User: The target is the DUF4019 domain-containing protein from Vibrio jasicida.

Target sequence: MFRKLLILMMLWPFSVLASSGSSTQSALDWLKLVDDSQYQQSWIESSSLFQEQVSEQTWLGAMNSIRAPLAKVNSRKKISEEEMQSPPNVPAGEYVVFQFKTSFANKDDAIETVTVVKQDMQWRVVGYFIK

Starting minibinder: QPFFNFEYMSEEELEELFEEIEEKIEELEEAGDSEEIKEELKLLRFMLSFYGTIILKMAYKKKNQQ

Predicted complex (target, then binder):
């Protein structure tokens, strides 16, 4: 019976792959926290630069005022992805700017702009805007 | 120099900045697809998302003022 080896192999590869996703997947994983109203966790998992810009309390209040009224996501499509190195007036680093075309229950044809920065070998959100 | 600290900008200044960024993006989106336009759009979209965080802070602060 070889169950021990099979379990170990299944757990190890999946854990490693899940923790090292692409910048797009990192943005989408973060957006899932926001979509599920896990605003505290979305702040915790954001970049240190984001956390320096806005306190957890401010983020929760803002998201409850701005994002929560839009309600659930019906669809989301990435429509642009642009790498940006060392934008002016921010710390040097690797950034990716995404745009998503998103339909919410209470707002059609929204554009979500999400920016991630590479931090500690992971992509973390540093900016979010809904238009 | 430390990165931008949005706590020192007035609500009015930030709203004007957002309107200017959004207007410029709309102009460039209608202007074409040159590499120069794409680069400028990328920068403006970065600034929009980055300053969007600042606007969210102001919306929360405004809600808590009595």
């Amino acid at each position: 019976m070889f169950r021990k080896l099979l379990i170990l192999m299944m757990l190890w590869p999946f854990s490693v792959l899940a923790s090292s996703g692409s910048s797009t997947q990192s943005a989408l994983d973060w957006l899932k926290l926001v979509d599920d109203s896990q605003y505290q966790q979305s702040w915790i998992e954001s970049s240190s630069l984001f956390q320096e810009q806005v306190s957890e309390q401010t983020w929760l209040g803002a998201m409850n005022s701005i994002r929560a009224p839009l309600a659930k996501v019906n669809s989301r499509k990435k429509i642009s992805e642009e790498e940006m190195q060392s934008p002016p007036n921010v710390p040097a680093g690797e950034y990716v700017v995404f745009q998503f075309k998103t339909s919410f229950a209470n707002k059609d044809d929204a554009i979500e702009t999400v920016t991630v920065v590479k931090q500690d070998m992971q992509w973390r959100v540093v900016g979010y805007f809904i238009k | 120099q430390p990165f931008f600290n949005f706590e020192y900008m007035s609500e009015e200044e930030l709203e004007e900045l957002f309107e200017e960024i959004e207007e410029k993006i709309e102009e460039l989106e209608e202007a074409g697809d040159s590499e120069e336009i794409k680069e400028e759009l990328k920068l403006l979209r970065f600034m929009l998302s980055f300053y969007g965080t600042i606007i969210l802070k102001m919306a929360y602060k405004k809600k808590n003022q009595q």

All structures and outcomes here are computed predictions, not measurements.

Is the binder better, worse or tied with phenylalanine 6 to aspartate and phenylalanine 46 to threonine?

Expert: Worse, by prediction. Phe46, on the binder's second helix, lies against target Met84, Pro87, Val90, Tyr95, Val97 and Thr115, while the binder's loop residue Phe6 has no stable contact. The variant cannot be placed reliably. Threonine is probably too small for that largely hydrophobic patch, though the two substitutions are not separated. The starting design stays.

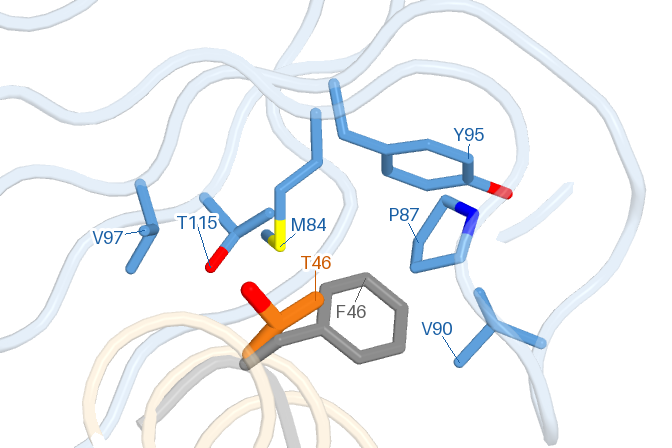
Phenylalanine 46 to threonine near target Met84, Val90 and Tyr95, with the old side chain gray, the new one orange and target residues blue. In every panel, a dashed line is a polar contact in that particular model; the description keeps to bonds found in a majority of the models.

User: Are lysine 57 to tyrosine and alanine 59 to proline expected to increase affinity?

Expert: No, little change is expected, and neither is kept. On the second helix, Lys57 rests against target Thr58 and Ala59 grazes target Ile66. Neither replacement holds a contact, and binder Phe50 loses target Gln53. These losses do not explain the tie.

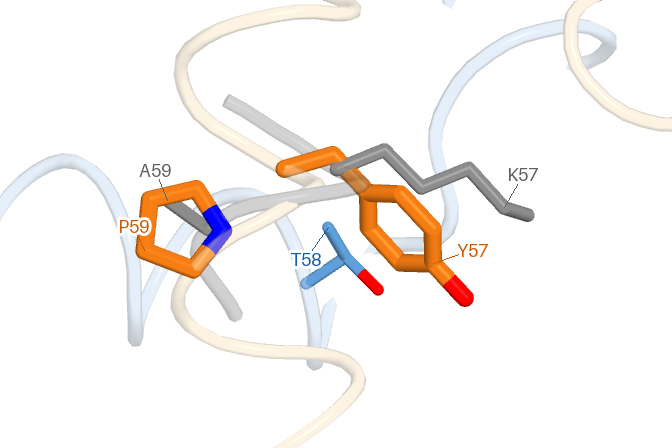
Lysine 57 to tyrosine and alanine 59 to proline with target Thr58, the old binder overlaid on the new pose.

User: What happens to affinity with phenylalanine 18 to leucine and leucine 43 to alanine?

Expert: Predicted affinity holds about steady. On the first helix, Leu18 meets target Phe129 as phenylalanine does. On the second, Leu43 sits against target Met84 and Pro88, whereas alanine only brushes Met84. New contacts may compensate: binder Phe46 reaches target Pro88, and binder Tyr51 and Thr53 hydrogen-bond to target Asn89 and the Tyr128 backbone, respectively. The starting design remains.

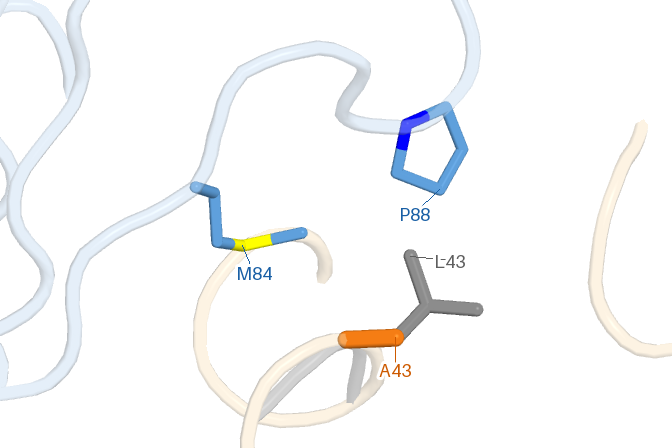
Leucine 43 to alanine beside target Met84 and Pro88.

User: With leucine 43 to phenylalanine and leucine 56 to tyrosine, would the binder hold on more firmly?

Expert: Yes, more firmly in the prediction. Leu56, on the second helix, contacts only target Ile66. Tyrosine adds target Met63, Tyr128 and Phe129 and a hydrogen bond to the Ile130 backbone. Binder position 43 trades target Met84 and Pro88 for Pro87. A ring tipped with a hydroxyl plausibly suits a hydrophobic site with an accessible backbone, but either substitution could contribute. Both enter the best design so far.

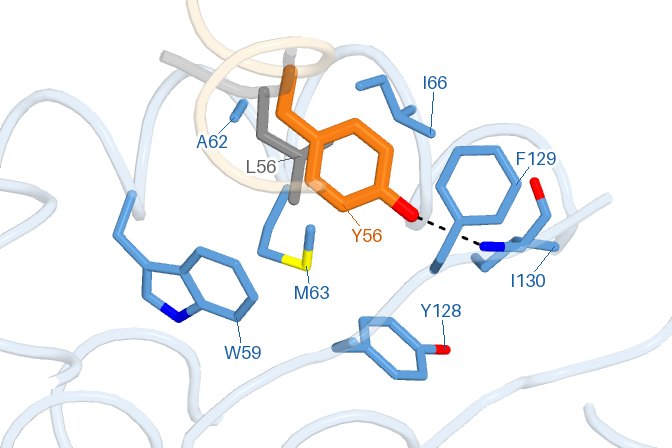
Leucine 56 to tyrosine among target Met63, Ile66, Tyr128, Phe129 and Ile130.

User: How would lysine 42 to tyrosine and serine 49 to tyrosine change engagement with the target?

Expert: They greatly weaken predicted engagement and are dropped. Both sit on the second helix. Lys42 lies along target Glu82 and Met84 and hydrogen-bonds to the Glu83 backbone. Binder Ser49 nestles against target Thr113 and Gly127, hydrogen-bonds to Thr115, and bonds backbone to backbone with Tyr128. The variant has no dependable pose. Such a close approach probably leaves no room for a ring, although losing the lysine may also matter.

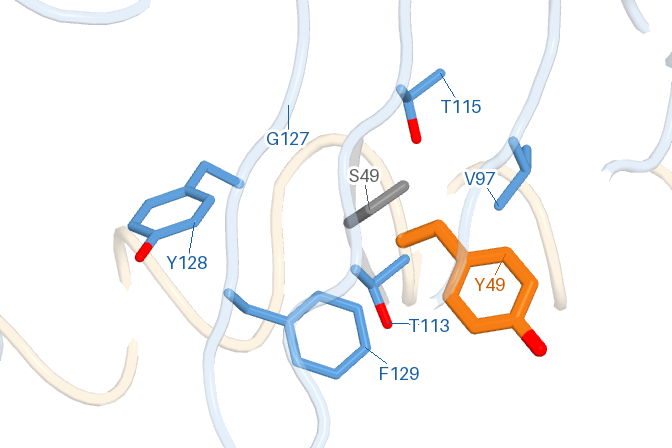
Serine 49 to tyrosine near target Thr113, Thr115, Gly127 and Tyr128.

User: Quick check on phenylalanine 46 to arginine with tyrosine 51 to phenylalanine: gain, loss or wash?

Expert: A large predicted loss, so neither stays. Tyr51, on the second helix, only skims target Gln53, Asn89 and Val90, whereas binder Phe46 fills the patch around target Met84 and Val97. The new contacts are uncertain, but putting a charge on that nonpolar surface seems the likelier problem.

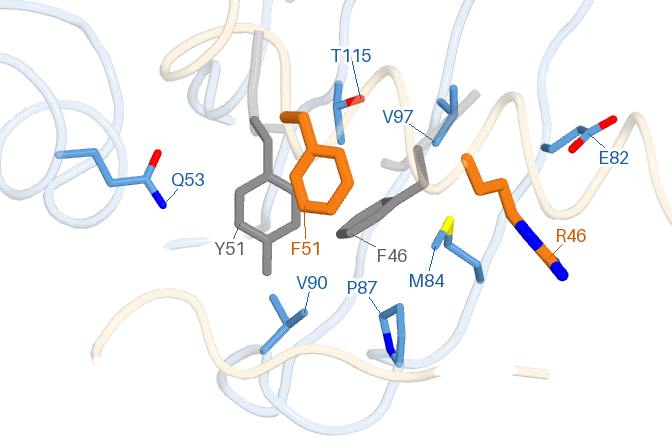
Phenylalanine 46 to arginine and tyrosine 51 to phenylalanine, with target Gln53, Met84, Val90 and Val97.

User: Better, worse or tied for phenylalanine 43 to tyrosine with serine 49 to glutamine?

Expert: Far worse, as modelled, and both are discarded. In the best design so far, Phe43 leans on target Pro87 and Ser49 bonds to target Thr115 and Tyr128. No trustworthy arrangement emerges for the variant. Glutamine can form hydrogen bonds too, but it may be too long for serine's space.

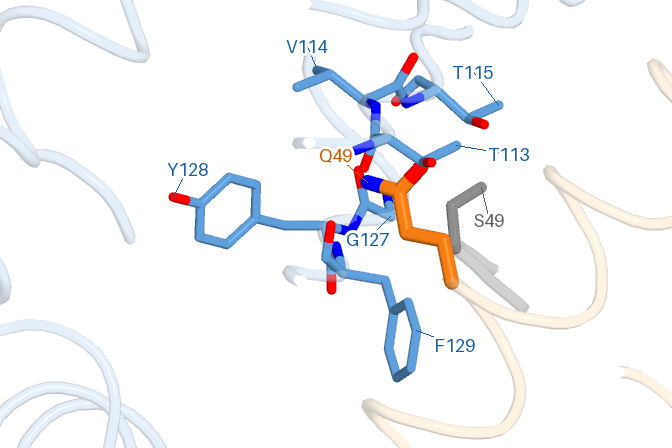
Serine 49 to glutamine near target Thr113, Thr115 and Tyr128, the variant overlaid on the earlier pose.

User: Should affinity increase with phenylalanine 43 to tyrosine and serine 49 to asparagine?

Expert: No, a decrease is expected, and the pair is not kept. The same contacts with target Pro87, Thr115 and Tyr128 are at stake, and the pose is again uncertain. Only binder position 49 differs from the previous trial, so the milder loss suggests that the shorter asparagine is less disruptive than glutamine.

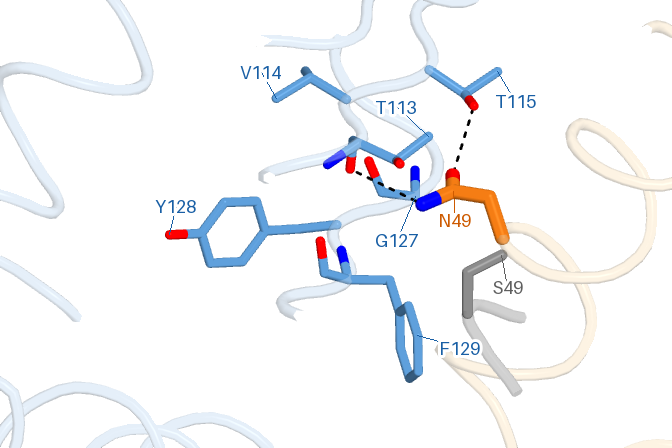
Serine 49 to asparagine near target Thr113, Thr115 and Gly127.

User: What does affinity do with arginine 45 to alanine and tyrosine 51 to phenylalanine?

Expert: Predicted affinity falls. Arg45, on the second helix, lies against target Gln99 and hydrogen-bonds to it, while alanine only grazes target Val97, Gln99 and Thr113. Binder Phe51 has no lasting contact. The binder shifts, gaining contacts through Phe4 and Phe43, but its Lys42 loses the bond to target Glu83 and its Tyr56 leaves target Met63. The removed polar groups may help set the binder's position, and both original residues stay.

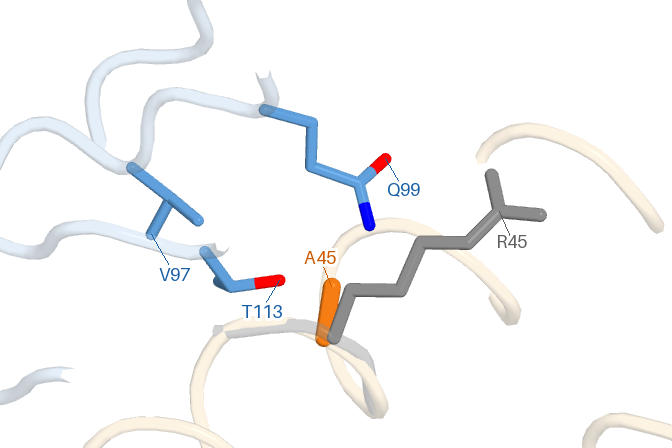
Arginine 45 to alanine near target Val97, Gln99 and Thr113, the old binder overlaid on the new pose.

User: Would the grip be firmer with phenylalanine 50 to arginine and lysine 61 to glutamate?

Expert: Yes, a firmer grip is predicted. Both are on the second helix. Phe50 contacts target Leu49, Gln53, Val90 and Val126. Arginine keeps Val90 and hydrogen-bonds to Gln53, so a long chain with a polar tip may suit this mixed surface. Binder Glu61 brushes target Thr58, where lysine has no steady partner. Binder Thr53 also gains a bond to the target's Tyr128 backbone, and binder Phe43 moves from target Pro87 to Pro88. The credit cannot be divided, and both substitutions are carried forward.

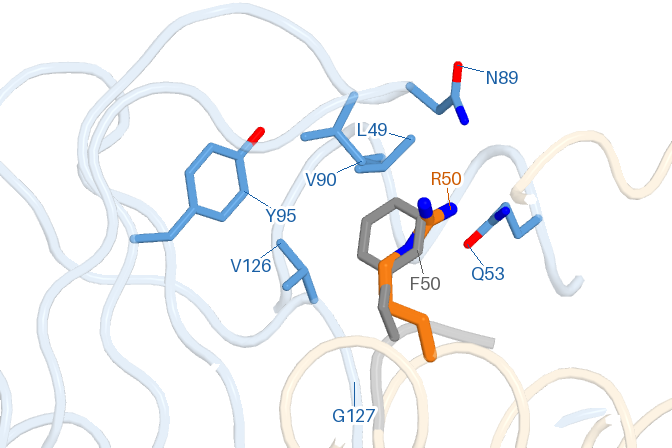
Phenylalanine 50 to arginine among target Leu49, Gln53, Val90 and Val126.

User: How does engagement respond to phenylalanine 46 to methionine and serine 49 to threonine?

Expert: It weakens in the prediction, so both are dropped. Methionine retains most of the hydrophobic patch but misses target Tyr95. Threonine keeps the hydrogen bond to target Thr115 and adds packing against Val114 and Tyr128, yet loses the backbone bond to Tyr128. Binder Tyr56 also loses contact with that residue. The missing ring, the extra methyl group or both may spoil a close fit.

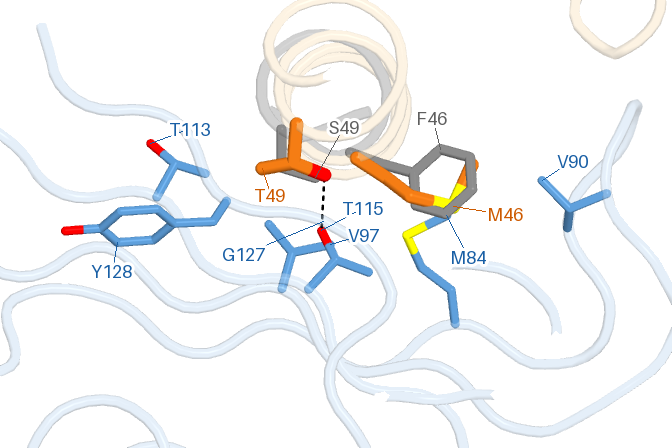
Phenylalanine 46 to methionine and serine 49 to threonine, with target Met84, Val97, Thr115 and Tyr128.

User: Gain, loss or wash for glutamate 22 to alanine with phenylalanine 43 to valine?

Expert: A predicted wash, leaving the best design so far unchanged. Glu22, on the first helix, scarcely reaches target Phe129 and Lys131, and alanine holds neither. Binder Val43 keeps target Pro88 but loses Met84. Binder Phe46 and Met47 now also meet Pro88, perhaps making up for the smaller side chain.

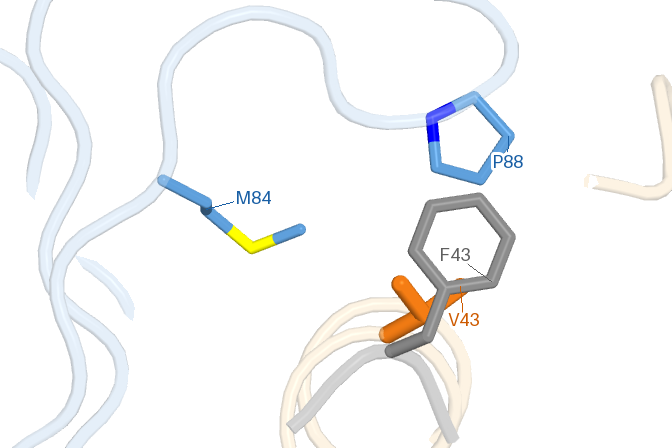
Phenylalanine 43 to valine beside target Met84 and Pro88.

User: How would you tag lysine 57 to asparagine with lysine 63 to histidine: better, worse or tie?

Expert: Worse, as computed, and neither is kept. Lys57 now lies against target Val54 and Thr58 and hydrogen-bonds to the Gln53 backbone. Asparagine instead meets target Ala62 and bonds to Ser65. Farther along the second helix, His63 loses lysine's light touch on target Ser65. Other contacts form, but binder Phe18, Thr53 and Tyr56 part from target Phe129, Phe50 and Met63, respectively. That lost hydrophobic packing may outweigh the gains.

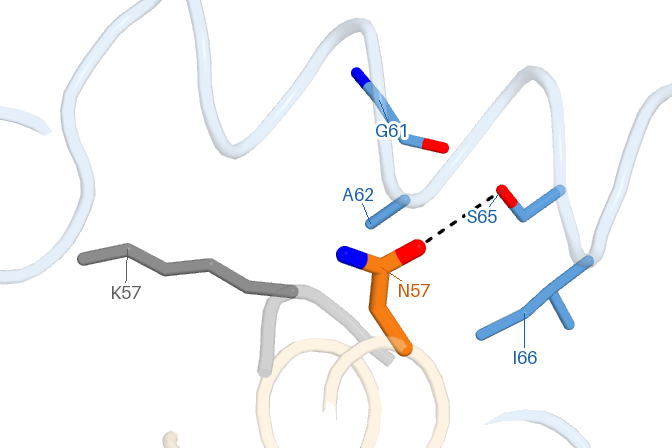
Lysine 57 to asparagine near target Ala62 and Ser65, the old binder overlaid on the new pose.

User: Is higher affinity expected from phenylalanine 43 to tryptophan and serine 49 to asparagine?

Expert: No, a large decrease is expected, and both are discarded. Binder Phe43 covers target Met84 and Pro88, and binder Ser49 fits against target Thr113 and Gly127. The variant's placement is unresolved. Asparagine probably crowds its site, and tryptophan may add to the cost, though the earlier asparagine variant also differs elsewhere.

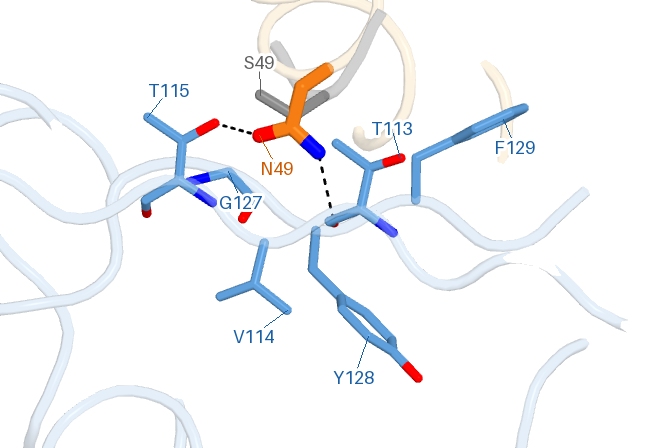
Serine 49 to asparagine beside target Thr113, Gly127 and Tyr128.

User: What becomes of affinity with phenylalanine 43 to asparagine and serine 49 to aspartate?

Expert: Predicted affinity falls sharply, so neither stays. With no reliable pose, the new contacts are unknown. Aspartate may bury a charge where serine bonds to target Thr115, and asparagine is probably a poor partner for nonpolar target Met84 and Pro88.

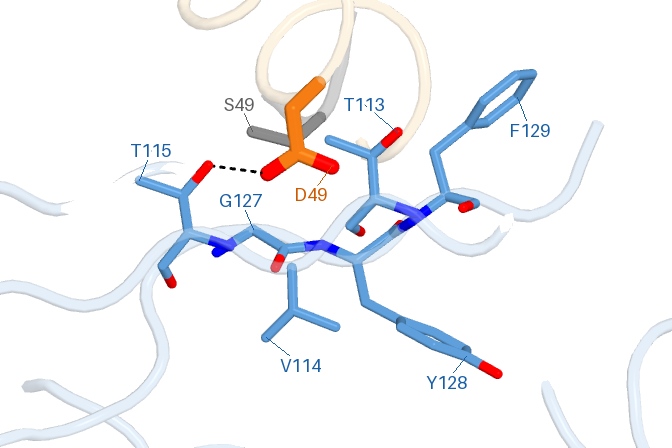
Serine 49 to aspartate near target Thr113, Thr115 and Tyr128.

User: Would the binder hold more firmly with glutamate 7 to methionine and glutamate 22 to glutamine?

Expert: Yes, far more firmly by prediction, and both are kept. Binder position 7, in a loop, has no stable contact before or after. Binder Gln22 still grazes target Phe129 but no longer Lys131. The contacts do not explain the gain. Removing negative charge from an acidic binder might help, but that is conjecture.

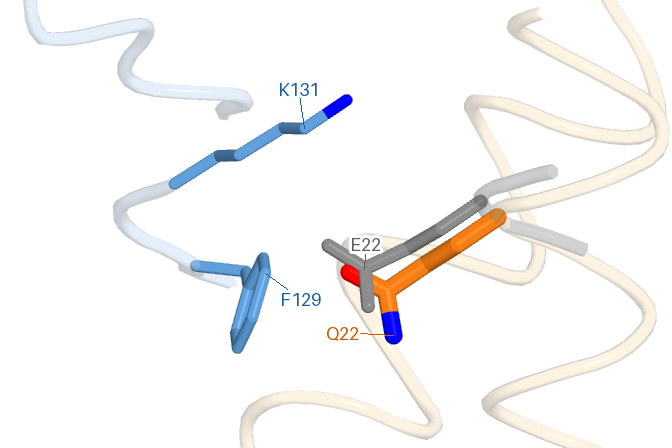
Glutamate 22 to glutamine near target Phe129 and Lys131.

User: Which design is best overall?

Expert: That last variant, which is predicted to bind far better than the start. It carries Met7, Gln22, Phe43, Arg50, Tyr56 and Glu61.

Final sequence: QPFFNFMYMSEEELEELFEEIQEKIEELEEAGDSEEIKEELKFLRFMLSRYGTIIYKMAYEKKNQQ

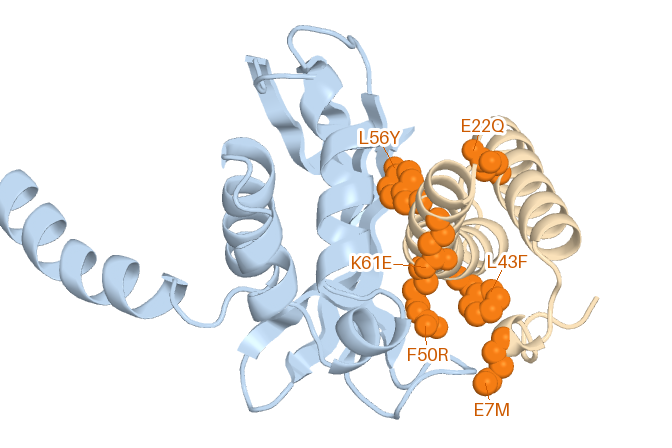
The final complex, with the target pale blue, the binder pale orange and side chains that differ from the start as orange spheres.

User: What does this target want from a binder?

Expert: The predictions favor an interface carried by the binder's second helix. At its center are an aromatic Phe46 on the hydrophobic patch around target Met84 and Tyr95, and a small Ser49 bonded to target Thr115 and Tyr128. They also favor binder Tyr56, whose ring packs by target Met63 and Phe129, and long, hydrogen-bonding side chains at binder positions 42, 45 and 57. Binder Arg50 accompanies a gain, though in the final model it rests on target Leu49 and Val90 without the Gln53 bond.

On the first helix, phenylalanine or leucine at 18 covers target Phe129, and Glu26 forms a salt bridge with target Lys131. Binder position 43 accepts several nonpolar sizes, and the uncharged pair Met7 and Gln22 is favored over glutamates.

The predictions argue against enlarging or charging binder Ser49, replacing its Phe46, or shortening its Arg45 or Lys57. Because the substitutions come in pairs, each of these preferences remains an inference.